Designing a minibinder against human Target of Myb protein 1

The surface this binder covered on Target of Myb protein 1 was mostly helical. Methionine, valine and leucine side chains lay across it, along with an exposed glycine, an arginine and a good many acidic residues. The binder, 72 residues long, met it mainly with its first and third helices.

Target sequence: GPLGSEQIGKLRSELEMVSGNVRVMSEMLTELVPTQAEPADLELLQELNRTCRAMQQRVLELIPQIANEQLTEELLIVNDNLNNVFLRHERFERFRTGQTTKA

Starting binder: MSEKDQELLNKALEILEELRKIAREGGSKEEFEKLKSELEELQSEGSDLSKTIKKIIAWIKKIIERGLKKFQ

The two are predicted to dock like this:
Amino acid sequence: GPLGSEQIGKLRSELEMVSGNVRVMSEMLTELVPTQAEPADLELLQELNRTCRAMQQRVLELIPQIANEQLTEELLIVNDNLNNVFLRHERFERFRTGQTTKA
Amino acid sequence: MSEKDQELLNKALEILEELRKIAREGGSKEEFEKLKSELEELQSEGSDLSKTIKKIIAWIKKIIERGLKKFQ
Repeated sequence: GPLGSEQIGKLRSELEMVSGNVRVMSEMLTELVPTQAEPADLELLQELNRTCRAMQQRVLELIPQIANEQLTEELLIVNDNLNNVFLRHERFERFRTGQTTKA
Repeated sequence: MSEKDQELLNKALEILEELRKIAREGGSKEEFEKLKSELEELQSEGSDLSKTIKKIIAWIKKIIERGLKKFQ
């Protein structure tokens, strides 16, 4: 196929790295209280957000290039998880900065 | 990212999962102290860790220390 076994192994390692970063970011969003978060923790959260957004760009570039149906499905799932954590982070930031328009 | 970085991130995530279990079910001082020791072992492996993994480990340590303060 278009990818050899070594290239598939490298891709799976990259996906594991993406998933690990998403999980840390997700755990931080669960643990931190938006109005009480310490500056160092906010900086780490922002760093993880930047890293995850860069990783998403690579994931989106790979999806049309992969012929393997299972790998494509894995990439789509990872992308979905990335979108979810970004939405959670955006809500966290709106709440922290007082931009929430509550009814 | 190195294979060592990925291995250490996976170990840190296992510690996080244990902390979530404690938050749901309650935990003992001994459980927090065990997790602290495990995290300190990860830190001692850390001369070559990426900056981000070091920051993640530091953040998890703060969670553990908060848990331990409940027993003072």

All the structures and changes in binding described here were computed, and none was measured. Each variant applied one or more swaps to the working design, the best binder up to that point, and was compared with it.

1. Ser44Ile changed a residue in the binder's second helix that had no steady contact with the target. The variant's predicted affinity was about the same as that of the starting design. Isoleucine made no lasting contact either, so its extra hydrophobic surface presumably had nothing to bind. The swap was dropped.

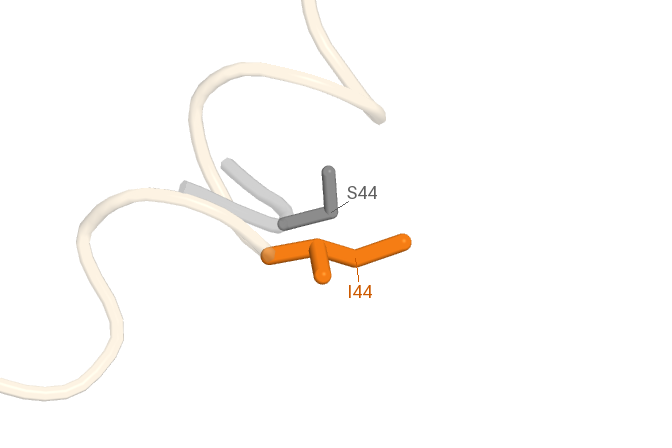
Ser44Ile, with no target residue near enough to draw; close-ups show the old side chain in gray, the new one in orange and target residues in blue. Each close-up shows one of several predicted models, with close polar atoms joined by dashes; some don't hold up in repeat predictions, and the text doesn't count them.

2. Lys took the place of leucine in Leu16Lys, at a first-helix position that had rested against target Glu27. With this swap, the binder was predicted to bind more readily. Lys16 formed salt bridges with target Glu27 and Glu31 and lay against Glu31, while binder Arg20 lost its bridge to Glu27. Bringing a positive charge from this helix within reach of Glu31 probably helped. This became the working design.

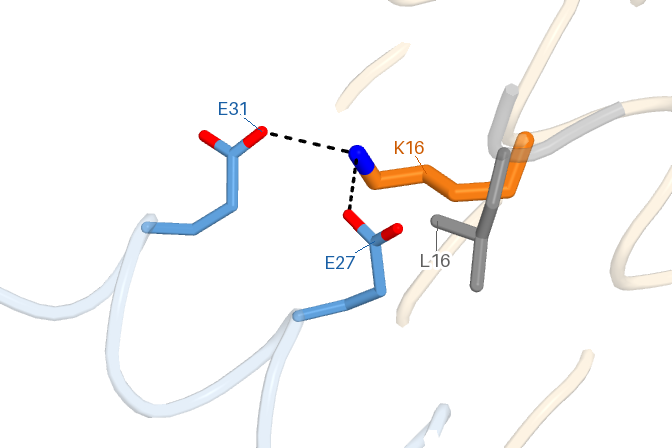
Leu16Lys with target Glu27 and Glu31.

3. Gln6Tyr/Ile63Lys altered opposite ends of the interface. Gln6 had leaned on target Glu16 and Met17, and Ile63, in the third helix, on target Glu31. Applied to the working design, the pair strongly disfavored binding in the model. Tyr6 kept its neighbors and added a hydrogen bond to Glu16, and Lys63 made a salt bridge with Glu31. However, binder Lys16 and Trp59 stopped packing against Glu31. That disruption may have outweighed the new bonds, though neither swap could be blamed individually. Both were discarded.

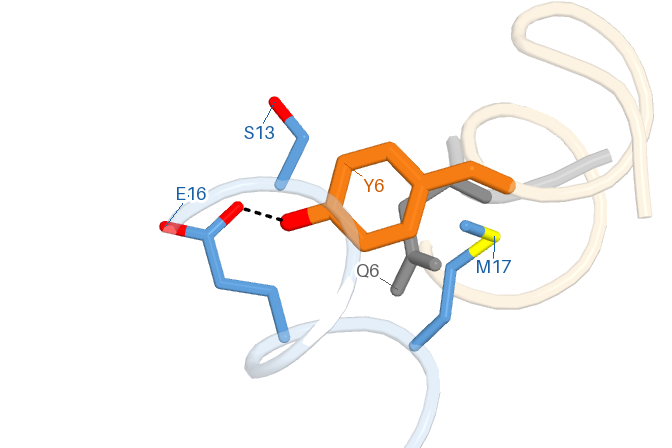
Gln6Tyr with target Ser13, Glu16 and Met17.

4. Ile56Val trimmed a third-helix side chain that sat against target Val24 and Leu44. The binder with valine roughly matched the working design in predicted binding. Val56 reached the same residues, suggesting that a slightly smaller branched hydrocarbon was enough for this patch. Isoleucine stayed.

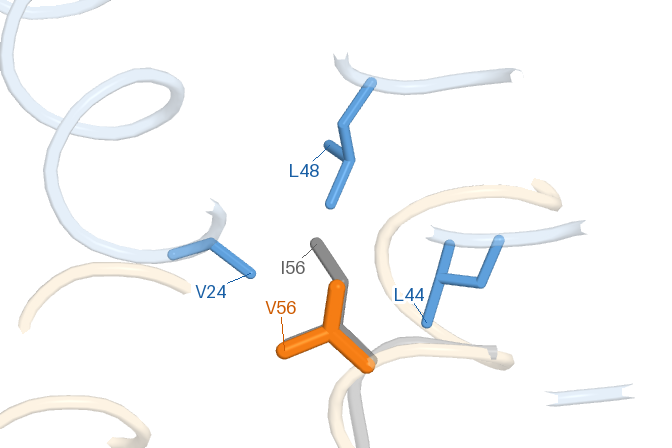
Ile56Val with target Val24, Leu44 and Leu48.

5. Glu17Trp/Lys55Trp replaced charged residues with large aromatic ones. Glu17 had formed a salt bridge with target Arg23 while sitting near the like charge of target Glu27. Lys55 had lain along target Leu44 and paired with target Glu47. The variant's predicted affinity was far lower than the working design's. No reliable bound arrangement emerged, so there were no contacts to interpret. Added bulk and lost charge pairing were both plausible causes, and neither swap was kept.

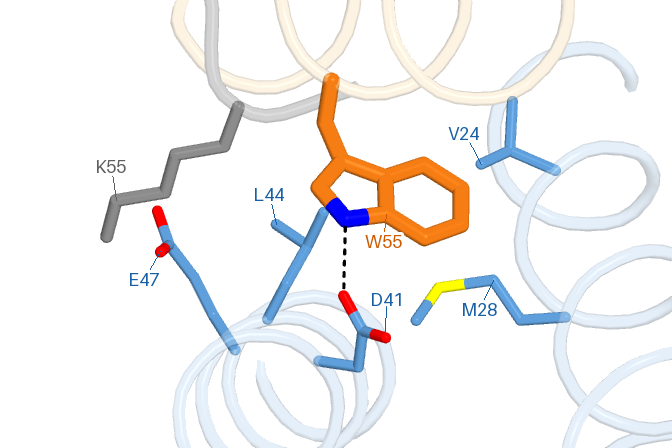
Lys55Trp with target Val24, Met28, Asp41, Leu44 and Glu47.

6. Gln6Leu/Leu49Val combined a swap at the residue touching target Glu16 and Met17 with one in a binder loop that had no steady target contact. The resulting binder was expected to bind more readily. Leu6 touched the same residues as glutamine had, and Val49 stayed clear of the target. Leucine may have been a better hydrophobic partner for Met17, but an indirect effect from the loop could not be excluded. Both swaps joined the working design.

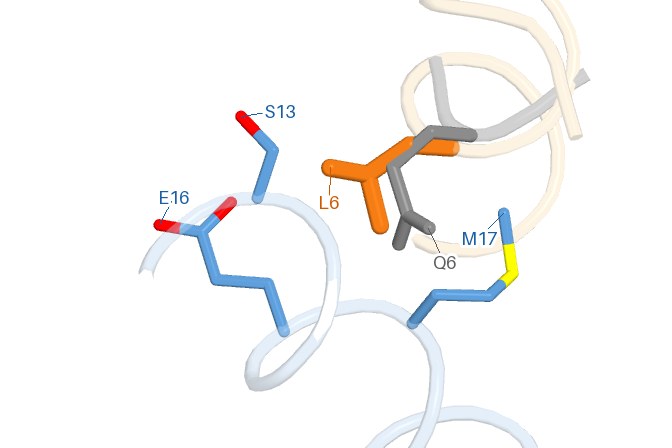
Gln6Leu with target Ser13, Glu16 and Met17.

7. Ile56Val came up again in this updated background, where Ile56 still contacted target Val24 and Leu44. Applied here, the swap was essentially neutral for computed binding. Valine again held on to both partners, so the missing methyl group appeared to matter little. The working design was unchanged.

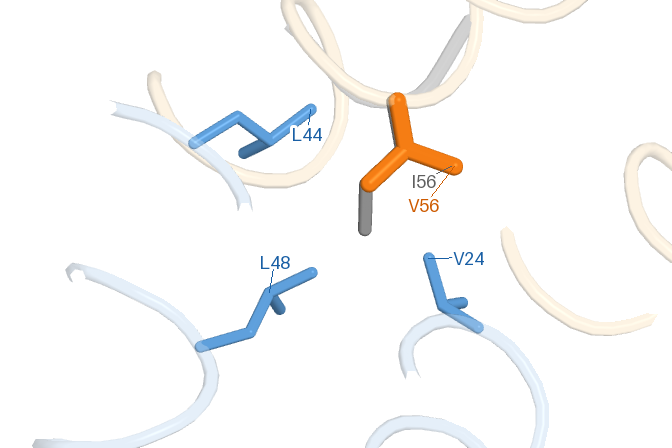
Ile56Val with target Val24, Leu44 and Leu48.

8. Lys16Phe removed the lysine that had packed against and formed salt bridges with target Glu27 and Glu31. The binder with phenylalanine was predicted to be about level with the working design. Phe16 touched only Glu27, but binder Arg20 now formed a salt bridge with Glu31. The arginine may have compensated by taking over part of the lysine's job. Lys16 was retained.

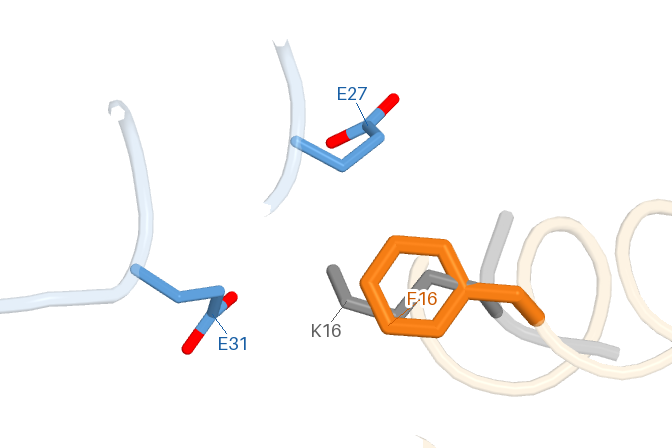
Lys16Phe with target Glu27 and Glu31.

9. Leu9Phe/Glu17Gln changed the first-helix leucine that covered target Gly20 and the glutamate that paired with target Arg23. Predicted affinity was lower than for the working design. Phe9 spread across target Met17, Gly20, Asn21 and Val24, while Gln17 only grazed Arg23. Binder Leu13 lost its hold on Arg23 and Val24, and Lys16 its packing on Glu31. The larger ring may have displaced its neighbors, although its effect was not separated from that of the lost salt bridge. The pair was dropped.

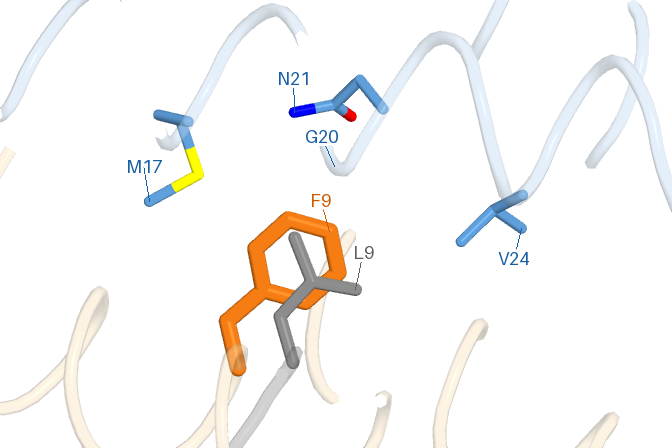
Leu9Phe with target Met17, Gly20, Asn21 and Val24.

10. Lys16Leu/Ile56Val restored the original leucine in place of the lysine bridging target Glu27 and Glu31, and shortened the residue on target Val24 and Leu44. So modified, the binder was predicted to bind less readily. Val56 kept its contacts and had been neutral alone, which pointed to position 16. Leu16 touched only Glu27. Unlike in the phenylalanine variant, binder Arg20 merely rested on Glu27 without bridging to Glu31, so the lost charge probably went uncompensated. Neither swap was adopted.

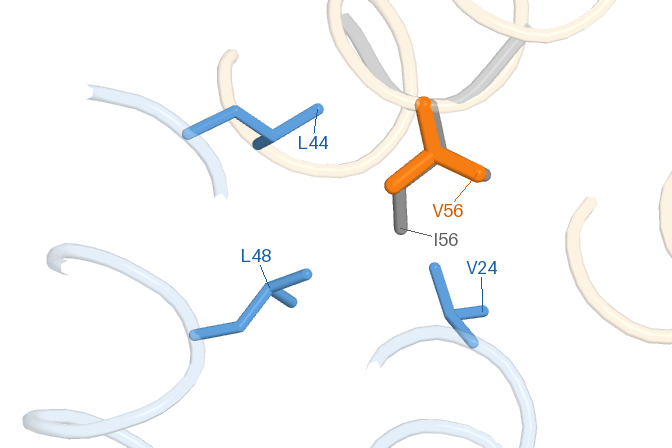
Ile56Val with target Val24, Leu44 and Leu48.

11. Ile56Thr/Lys62Leu made two changes in the third helix, where Ile56 had contacted target Val24 and Leu44, and Lys62 had formed salt bridges with target Glu38 and Asp41. Together they heavily disfavored predicted binding. Thr56 retained only Val24, Leu62 just brushed target Ala40 and Asp41, and binder Leu13 came off Val24. A polar group on a hydrophobic patch and a hydrocarbon beside acids could each have been costly. Both were discarded.

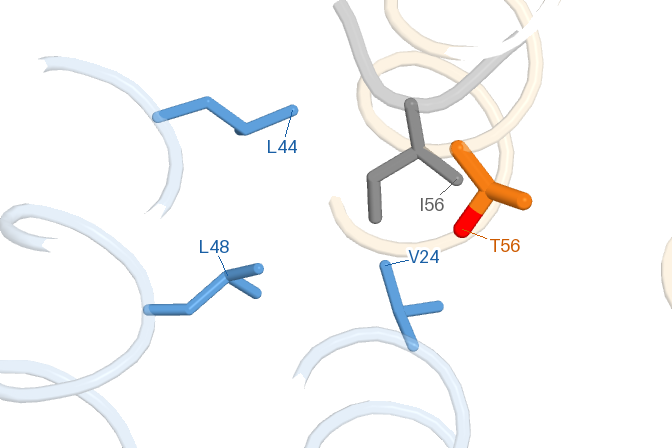
Ile56Thr with target Val24, Leu44 and Leu48.

12. Leu6Ile/Ile63Tyr reshaped the residue on target Glu16 and Met17 and enlarged the one on target Glu31. The binder with this pair fell far short of the working design in predicted binding. Both new side chains kept the old partners, and the only contact lost was between binder Leu13 and target Gly20. The contacts did not explain so large a drop. The working design stood.

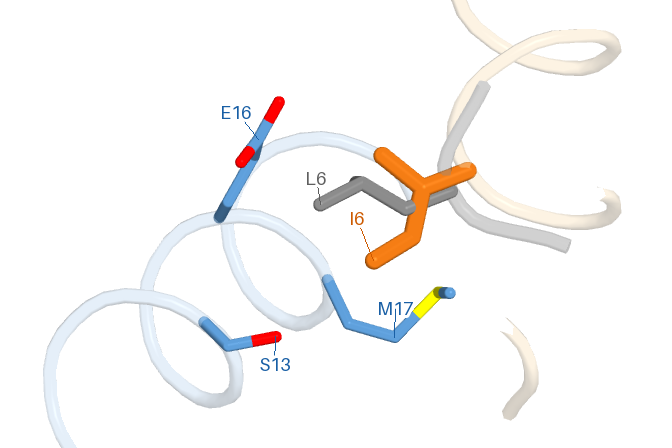
Leu6Ile with target Ser13, Glu16 and Met17.

13. Lys16Met/Glu17Lys took away the lysine paired with target Glu27 and Glu31 and reversed the charge that faced target Arg23. The variant's computed affinity was about the same as the working design's. Met16 lay on Glu27, and Lys17 hardly reached Arg23. As with Phe16, binder Arg20 picked up a salt bridge to Glu31, again suggesting compensation. The bridge to Arg23 seemed dispensable in this setting. The swaps were not carried forward.

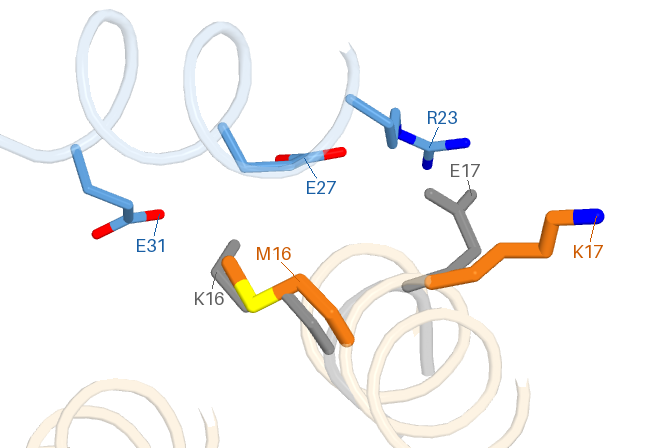
Lys16Met/Glu17Lys with target Arg23, Glu27 and Glu31.

14. Leu13Ala/Ile56Tyr shrank one central side chain and enlarged another. Leu13 had covered target Gly20, Arg23 and Val24, and Ile56 had met Val24 and Leu44 from the third helix. With these swaps, the binder was expected to bind much less readily. The complex could not be modelled with confidence. Alanine may have left a gap, tyrosine may have been too large, or both. Neither was kept.

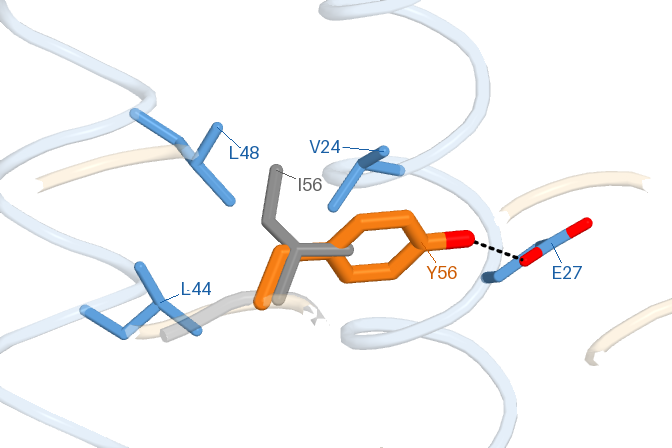
Ile56Tyr with target Val24, Glu27, Leu44 and Leu48.

15. Leu9Gln put a polar side chain where leucine had covered target Gly20. Applied to the working design, it made little difference to predicted binding. Gln9 still covered the glycine, reached target Val24 and hydrogen-bonded to target Asn21. Those gains may have balanced the cost of partly burying an amide. Leucine remained.

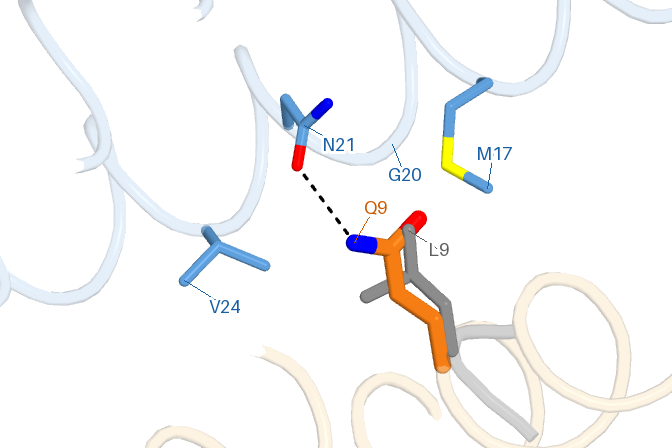
Leu9Gln with target Met17, Gly20, Asn21 and Val24.

16. Lys55Tyr replaced the lysine that ran along target Leu44 and paired with target Glu47. The binder with tyrosine underperformed the working design in predicted binding. Tyr55 still touched Leu44, but the salt bridge was gone. Binder Ile56 lost Leu44, Trp59 gained contact with target Val24 and Leu44, and Lys16 stopped packing on target Glu27 and Glu31. The missing charge and this rearrangement probably both contributed. The swap was dropped.

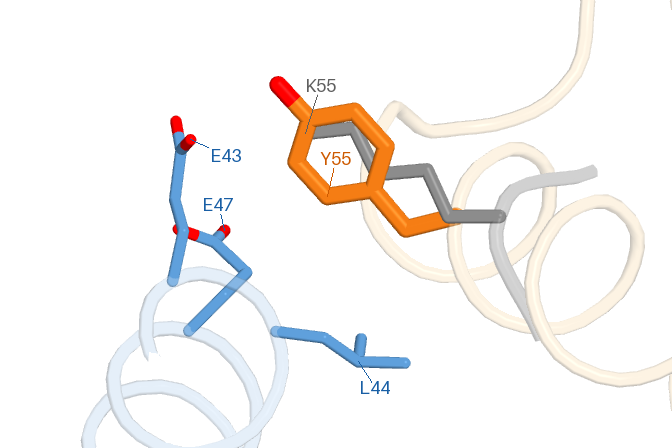
Lys55Tyr with target Glu43, Leu44 and Glu47.

17. Glu17Lys/Lys55Arg reversed the charge paired with target Arg23 and exchanged the basic residue that met target Leu44 and Glu47. Predicted affinity was about equal to that of the working design. Lys17 had no steady target contact, while Arg55 preserved both the packing on Leu44 and the bridge to Glu47. Either long, positive side chain appeared to suit position 55. Neither swap was adopted.

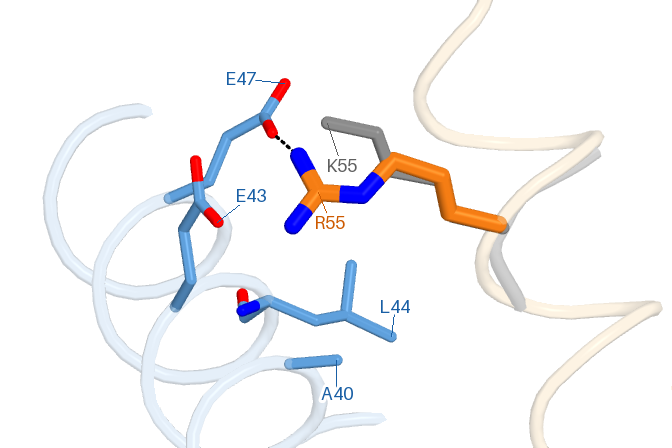
Lys55Arg with target Ala40, Glu43, Leu44 and Glu47.

The best design overall was the one from variant 6, carrying Gln6Leu/Leu16Lys/Leu49Val. It was predicted to bind better than the starting design, and its interface was modelled with confidence.

Final binder: MSEKDLELLNKALEIKEELRKIAREGGSKEEFEKLKSELEELQSEGSDVSKTIKKIIAWIKKIIERGLKKFQ

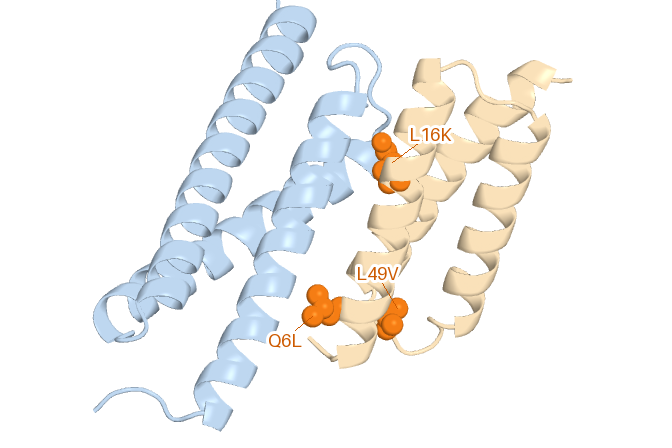
The final complex, with the target in pale blue, the binder in pale orange and side chains that differ from the start as orange spheres.

The predictions favored a binder with a closely fitted hydrophobic center. Binder Leu13 covered target Gly20, Arg23 and Val24, and position 56 met target Val24 and Leu44 equally well with isoleucine or valine. Binder Trp59, which was never swapped, lay across target Glu27, Met28 and Glu31, with Ile63 also against Glu31. Toward the other end, leucine at binder position 6 was part of a favored pair and touched target Met17, while either leucine or glutamine at position 9 served over target Gly20.

Around that center, the predictions favored positive charges facing the target's acids. That meant lysine at binder position 16 for Glu27 and Glu31, lysine or arginine at 55 for Glu47, and probably lysine at 62 for Glu38 and Asp41. Phenylalanine and methionine were tolerated at 16, in models where binder Arg20 reached Glu31 instead. Binder Glu17 and its bridge to target Arg23 appeared less important.

The clearest things to avoid, by these predictions, were leucine at binder position 16 and an aromatic residue at 55. Shrinking Leu13, putting threonine or tyrosine at 56, removing the charge at 62 and replacing Ile63 were all suspect too, though each was seen only alongside another swap. Extra contacts did not reliably improve predicted binding, particularly when existing packing was lost along the way.